User: How can a nanobody grip a surface where hydrophobic patches sit among charged side chains and exposed backbone? My target is a DUF3368 domain-containing protein from Cyanophyceae.

Target: MIVVSDTSPITNLAAVNQLTLLHQLYGTIIIPQAVYEEMASLGYAVPGTIEIMTLSWIETRPVTQQNQVNQLLNKLDRGESEGIILALELGADILILDERKGRKVAQSLGLNITGILGLLLEAKQKELIMNIKPIVDQLILKAEFRISETLYRKVLTIAGE

Starting nanobody: EVQLQASGGGLVQAGGSLRLSCAASGRTDDINAYAWFRQAPGKEREFVTAIGRNGNFTSYTDSVKGRFTISRDNAKNTVYLEMNSLKPEDTAVYYCATAEMFSPGLLSNGAFYDYWGQGTQVTVSS

This is the structural model for those sequences.
């Protein structure tokens, strides 16, 4: 199974100390090389920066079709654009992406998209976590994670919480 | 809101084949997964198969692997189930369902699906 992630799911999960769920669910996670290089060159550490540099199960790959990345930059930031094109190049089974505009673009290109909420539900079903609500609440508080009231209730209902 | 119309069921002898269709209408742009479930008389509804927006991602319950094939036609907003080598234990009402979320580990969970069709009867005789 080939799994590509946008950077923000990694930084959000790192902020709430739940990054290992990605490994437990999916094994190896792939991110674009350009995103890795930009984060590594920053003069400060954000949640996830150390992890992308040190964890063996987070792999980095270059995007070769840069013209296609450039076409997306009118709508999306570089991280999202690189993630989408990398997922297409690798024939990824899943792209992990939470940002709404990025998700719409990826869906229009035929990609299978999941987000932090979907992976938390999967983790609970596999008994990797006991409850999703505390983690979702921490994401909202600590990690600028935005969720509509409707989606929040739907996800808790699916979880039985 | 999405409406689902399942069709193609019928009576067939063991070893036979059927092709089910499920046409989606309404807000079809938001469909990221289709699934087929089935319910035999006196039993709980069970997962049969699902397909993601990328037609290459499919999931099958073990009892139908190699015999059933799911596919989708996004231009027609329709999902299909090709059923071959049918057995009497495949007798059930077959339901199609759709979800706006996609998560590979949740495709077999009925609570994950937002909209359900009315079902179509498949009867396999000995």
């Amino acid at each position: 199974m080939i799994v590509v992630s946008d950077t923000s799911p990694i930084t959000n999960l790192a902020a709430v100390n739940q990054l290992t769920l990605l490994h437990q669910l999916y094994g190896t996670i792939i991110i674009p090389q350009a995103v890795y290089e930009e984060m590594a060159s920053l003069g400060y550490a954000v949640p996830g920066t150390i992890e992308i540099m040190t964890l063996s199960w987070i792999e980095t790959r270059p995007v070769t079709q840069q013209n296609q990345v450039n076409q997306l930059l009118n709508k999306l930031d570089r991280g999202e654009s690189e993630g989408i094109i990398l997922a297409l190049e690798l024939g990824a089974d899943i792209l992990i992406l939470d940002e709404r505009k990025g998700r719409k673009v990826a869906q229009s290109l035929g990609l299978n998209i999941t987000g932090i909420l979907g992976l938390l539900l999967e983790a609970k079903q596999k008994e990797l976590i006991m409850n999703i609500k505390p983690i979702v609440d921490q994401l909202i508080l600590k990690a600028e994670f935005r969720i509509s009231e409707t989606l929040y209730r739907k996800v808790l209902t699916i979880a039985g919480e | 809101e999405v409406q689902l119309q399942a069709s193609g069921g019928g009576l067939v002898q063991a070893g036979g084949s059927l092709r089910l269709s499920c046409a989606a209408s309404g807000r079809t742009d938001d469909i990221n997964a289709y699934a087929w479930f089935r319910q035999a008389p006196g039993k709980e509804r069970e997962f049969v198969t699902a397909i993601g927006r990328n037609g290459n991602f499919t999931s099958y319950t073990d009892s139908v692997k190699g015999r059933f094939t799911i596919s989708r036609d996004n231009a027609k907003n329709t999902v299909y189930l090709e059923m071959n080598s049918l057995k009497p234990e495949d007798t059930a009402v077959y339901y199609c369902a759709t979800a706006e979320m996609f998560s590979p580990g949740l495709l077999s969970n009925g609570a994950f699906y937002d909209y359900w069709g009315q079902g179509t009867q498949v009867t396999v005789s000995s």

Model: It has to cover those patches while giving polar groups partners to replace the water they lose. All structures and outcomes here are computed, so they are plausible estimates rather than measurements. Numbering runs sequentially along each chain, without an antibody scheme.

User: What does L to Y at position 106 do, in the binder's CDR3?

Model: Predicted affinity decreases. L106 rests against target L121, E122 and Q125. Y reaches target I158 and hydrogen-bonds to the L121 backbone, but leaves E122. Binder P104 and G105 each lose a contact, suggesting that the larger ring displaces the loop.

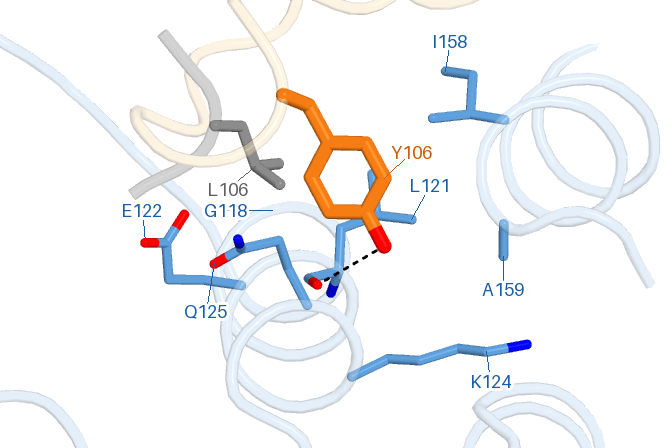
L to Y at position 106, with the old side chain gray, the new one orange, and target residues including L121, Q125 and I158 blue. These views use one predicted model apiece and draw its polar contacts as dashes; a bond that most other predictions lack is treated as absent in the text.

User: And N to S at position 54 with F to I at position 57, in CDR2?

Model: The pair is predicted to stabilize the complex and becomes the running best. S54 keeps the backbone hydrogen bond to target N112 and adds one through its hydroxyl, while I57 still touches target D93. The added bond may help, but neither mutation is isolated.

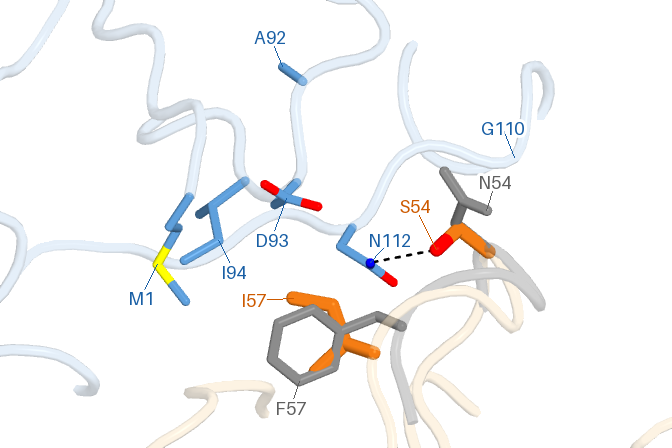
N to S at position 54 and F to I at position 57, near target D93 and N112.

User: What about P to Y at position 104, in CDR3?

Model: This is expected to be a weaker binder. P104 lies against target I94, whereas Y meets target M1 instead. Proline's compact, rigid ring probably suits this loop better.

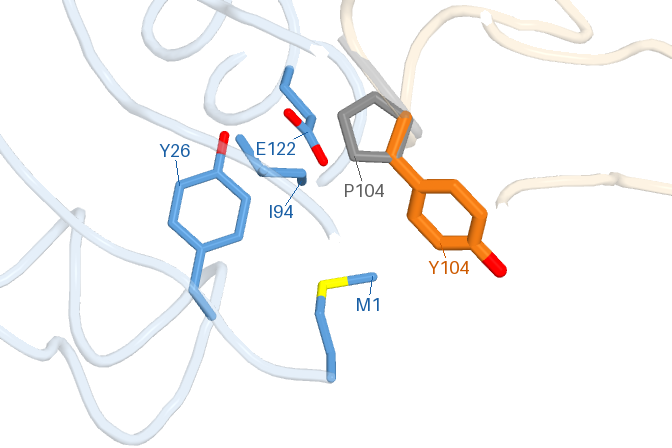
P to Y at position 104, near target M1 and I94.

User: D to S at position 29, in CDR1?

Model: Predicted affinity is about the same, so D stays. Either residue only grazes target Q107, leaving little to gain or lose.

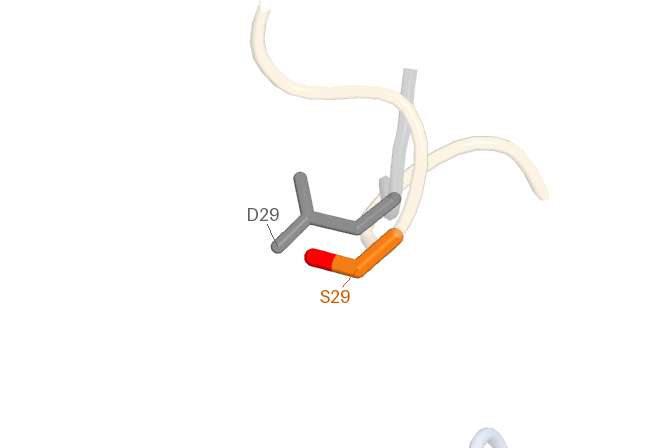
D to S at position 29, with no target residue close enough to draw.

User: N to Y at position 32, plus G to H at position 105?

Model: Together they are predicted to be very harmful. In the running best, N32 hydrogen-bonds to target Q107, and the G105 backbone to target E122 and Q125. The variant cannot be placed reliably. Crowding is plausible, but either mutation could be responsible.

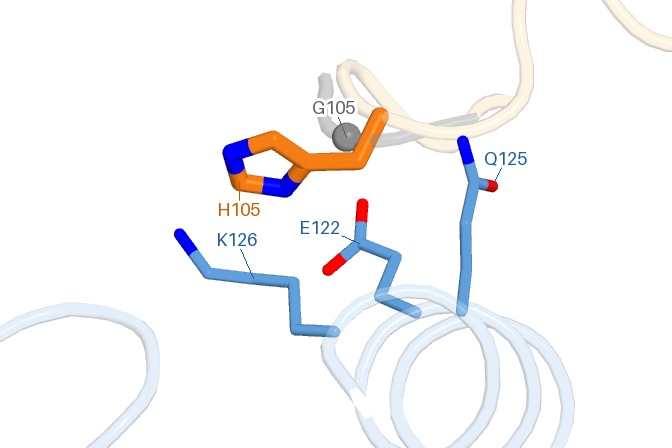
G to H at position 105, near target E122 and Q125.

User: R to W at position 53, in CDR2?

Model: Predicted affinity increases, and W53 joins the running best. It retains arginine's contacts with target Q107, G110 and N112 and adds a hydrogen bond to the Q107 backbone. The indole seems well suited, offering a flat face and an NH donor. In CDR1, N32 loses its bond to target Q107, I31 gains one, and D29 forms a salt bridge with target K104.

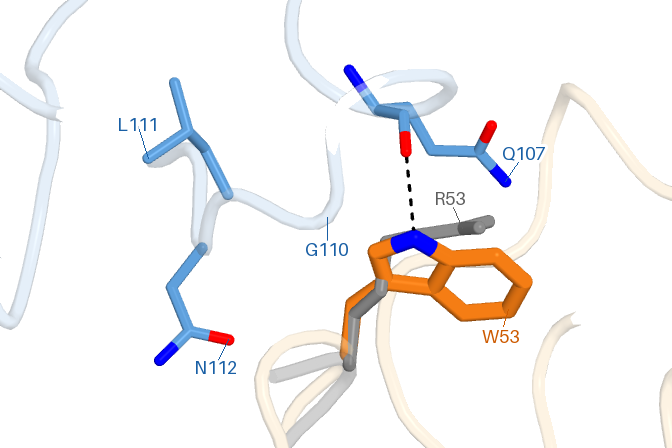
R to W at position 53, near target Q107, G110 and N112.

User: S to I at position 54?

Model: This step is predicted to destabilize the complex severely, leaving no dependable binding orientation. Isoleucine lacks the hydroxyl that bonds to target N112, and its branching may obstruct the backbone bond too.

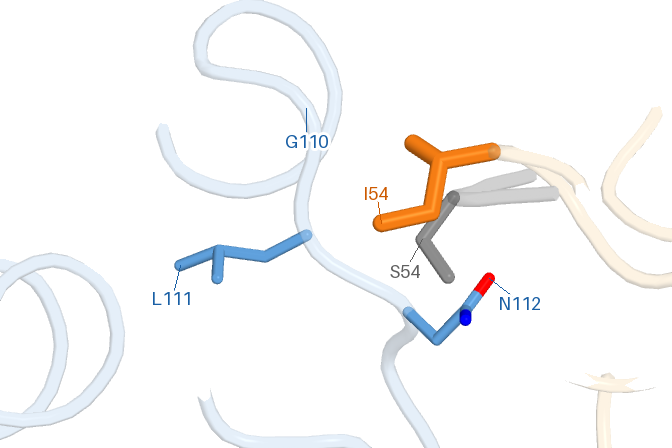
S to I at position 54, near target G110, L111 and N112.

User: F to L at position 112, in the binder's CDR3?

Model: The result is expected to be a stronger binder and is carried forward. F only brushes target K154 and I158, while L makes a backbone hydrogen bond to K154. A smaller side chain may let the backbone approach, although binder M101 and L106 give up some packing.

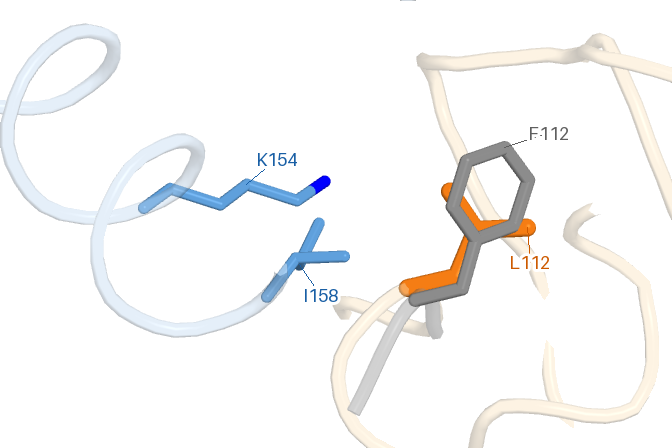
F to L at position 112, near target K154 and I158.

User: N to S at position 32, with S to A at position 103?

Model: Predicted affinity decreases sharply. Position 32 makes only glancing contact before and after, while A103 loses serine's hydrogen bond to target E122. Binder T28 also loses its bond to target Q107. This step alone cannot apportion the damage.

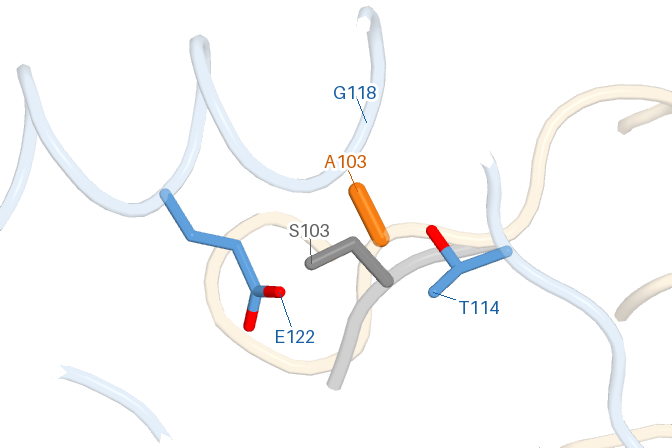
S to A at position 103, near target G118 and E122.

User: N to F at position 56, in CDR2?

Model: A much weaker binder is expected. The N56 amide hydrogen-bonds to target D93 and N112. A phenyl ring cannot replace those bonds and finds no lasting contact of its own.

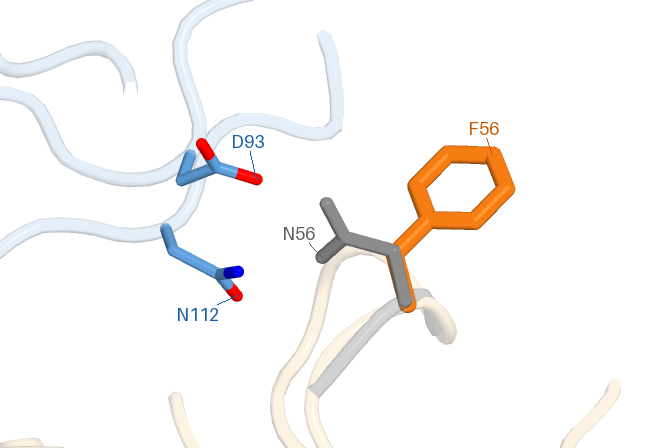
N to F at position 56, near target D93 and N112.

User: What about S to A at position 103 alone?

Model: It is predicted to be harmless, though no gain, so S stays. Alanine loses the hydrogen bond but nestles against target G118 and E122. That implicates the position 32 mutation, or the combination, in the earlier drop, though that position's light contacts do not explain why.

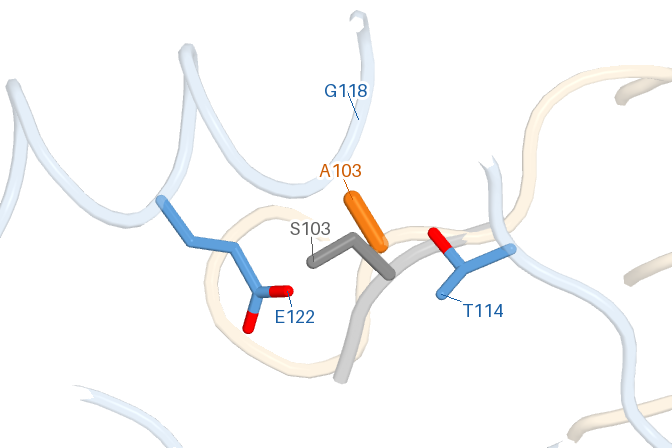
S to A at position 103, near target T114, G118 and E122.

User: F to S at position 102, with L to R at position 106?

Model: These are predicted to destabilize the complex greatly, and the variant's placement is uncertain. In the running best, F102 lies against target N112 with its backbone bonded to T114, and L106 covers target L121. Losing nonpolar packing is a likely cause, but the two effects cannot be separated.

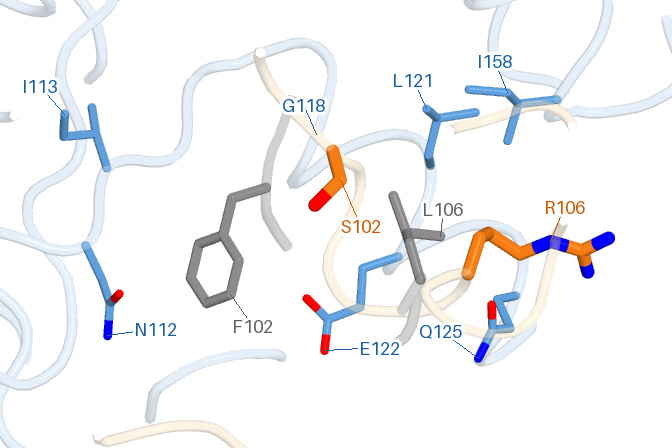
F to S at position 102 and L to R at position 106, overlaid on the earlier pose near target N112 and L121.

User: A to D at position 111, in CDR3?

Model: The predicted effect is neutral, and A stays. Both residues touch target I158, and the carboxylate gains no partner, perhaps remaining in water.

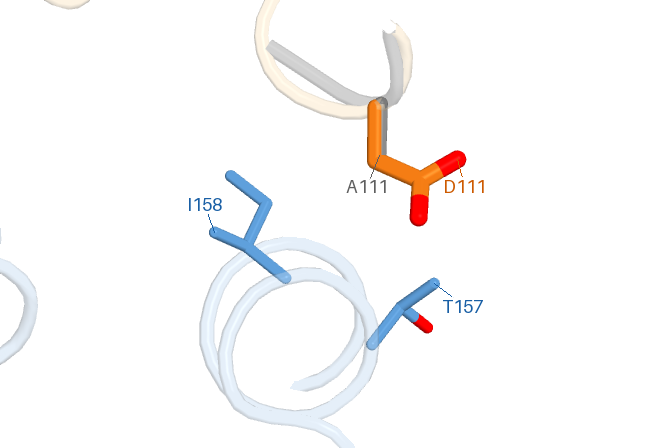
A to D at position 111, near target T157 and I158.

User: S to D at position 54?

Model: This mutation is predicted to be very harmful. D54 still bonds to target N112, but binder N56 loses its bonds to target D93 and N112. A negative charge near D93 may push this part of the loop out of position.

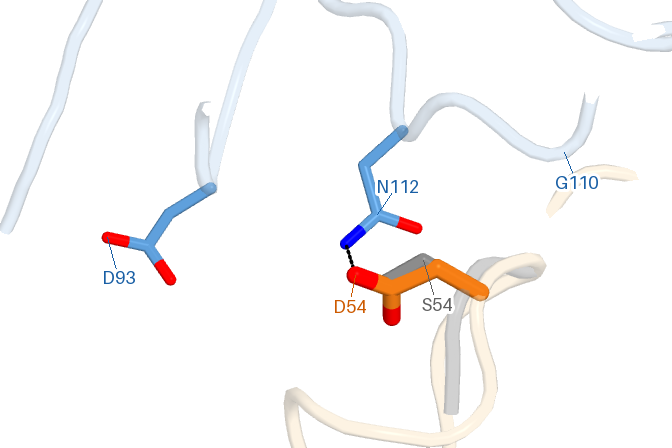
S to D at position 54, near target D93 and N112.

User: I to L at position 57?

Model: Predicted affinity decreases. Both isomers merely skim target D93, I94 and N112, so the contacts offer no explanation.

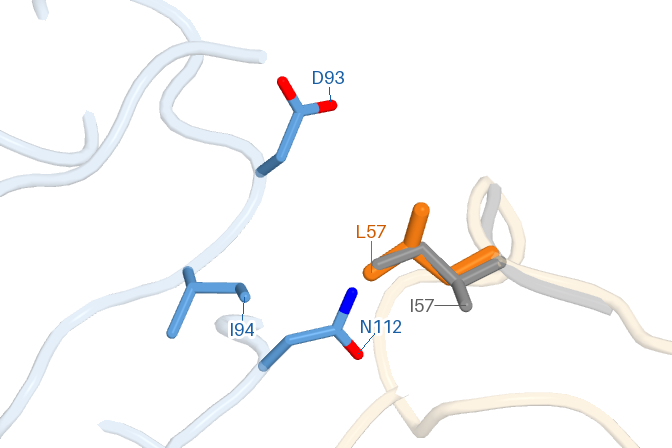
I to L at position 57, near target D93, I94 and N112.

User: D to Q at position 29?

Model: Binding is expected to change little, and D stays. Q still leans on target K104, but the salt bridges from binder positions 29 and 30 disappear. Binder R27 also no longer holds its positive charge near K104, which may compensate.

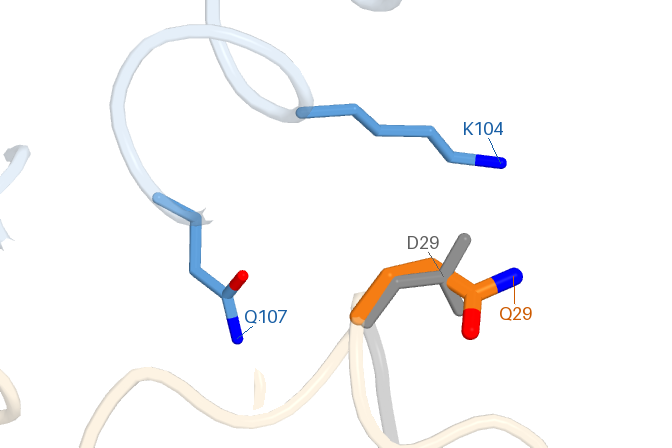
D to Q at position 29, near target K104 and Q107.

User: S to D at position 54, with I to T at position 57?

Model: Predicted affinity falls steeply. T57 gains a hydrogen bond to target N112, but binder N56 again loses target D93, and CDR1 loses links to target Q107 and K104. D54 alone gives a large drop, so it probably accounts for this one.

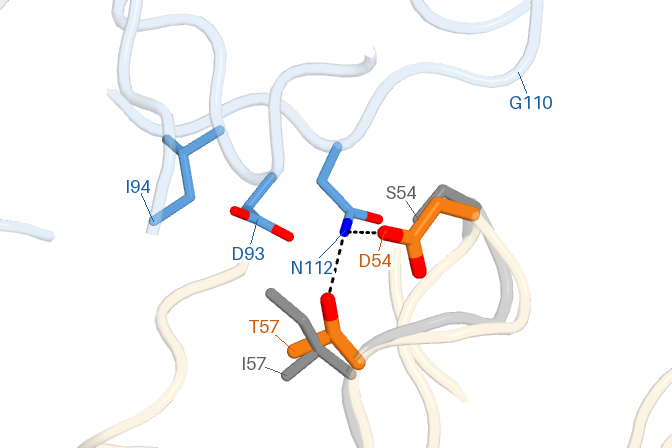
S to D at position 54 and I to T at position 57, near target D93 and N112.

User: Which design comes out best overall?

Model: The one carrying W53, S54, I57 and L112. It has a confidently modelled interface and is expected to be a much stronger binder than the start.

Final sequence: EVQLQASGGGLVQAGGSLRLSCAASGRTDDINAYAWFRQAPGKEREFVTAIGWSGNITSYTDSVKGRFTISRDNAKNTVYLEMNSLKPEDTAVYYCATAEMFSPGLLSNGALYDYWGQGTQVTVSS

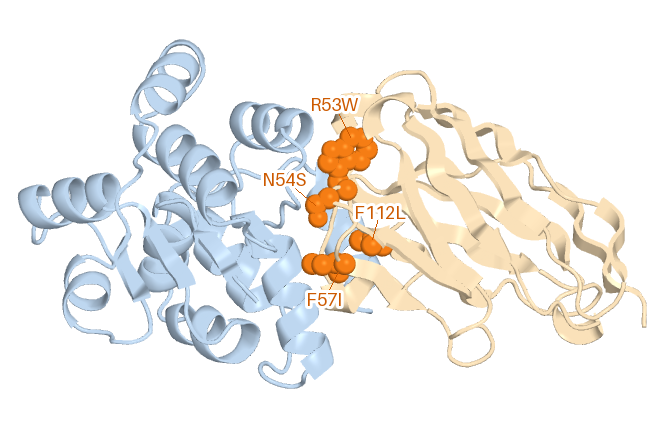
The final complex, with the target pale blue, the binder pale orange, and side chains that differ from the start as orange spheres.

User: So what does this target want from a binder?

Model: The predictions favor a CDR2 that hydrogen-bonds around target N112: an aromatic donor at 53, a small, neutral, polar residue at 54, an amide at 56, and I over L at 57. In CDR3, they favor keeping P104 against target I94, L106 against target L121, and L at 112, whose backbone reaches target K154. Keeping binder N32, F102 and G105 looks prudent, though that evidence comes from paired mutations.

Binder positions 29, 103 and 111 tolerate the single mutations tried. The predictions argue against tyrosine at 104 or 106, hydrophobic replacements at 54 or 56, and a negative charge at 54, near target D93.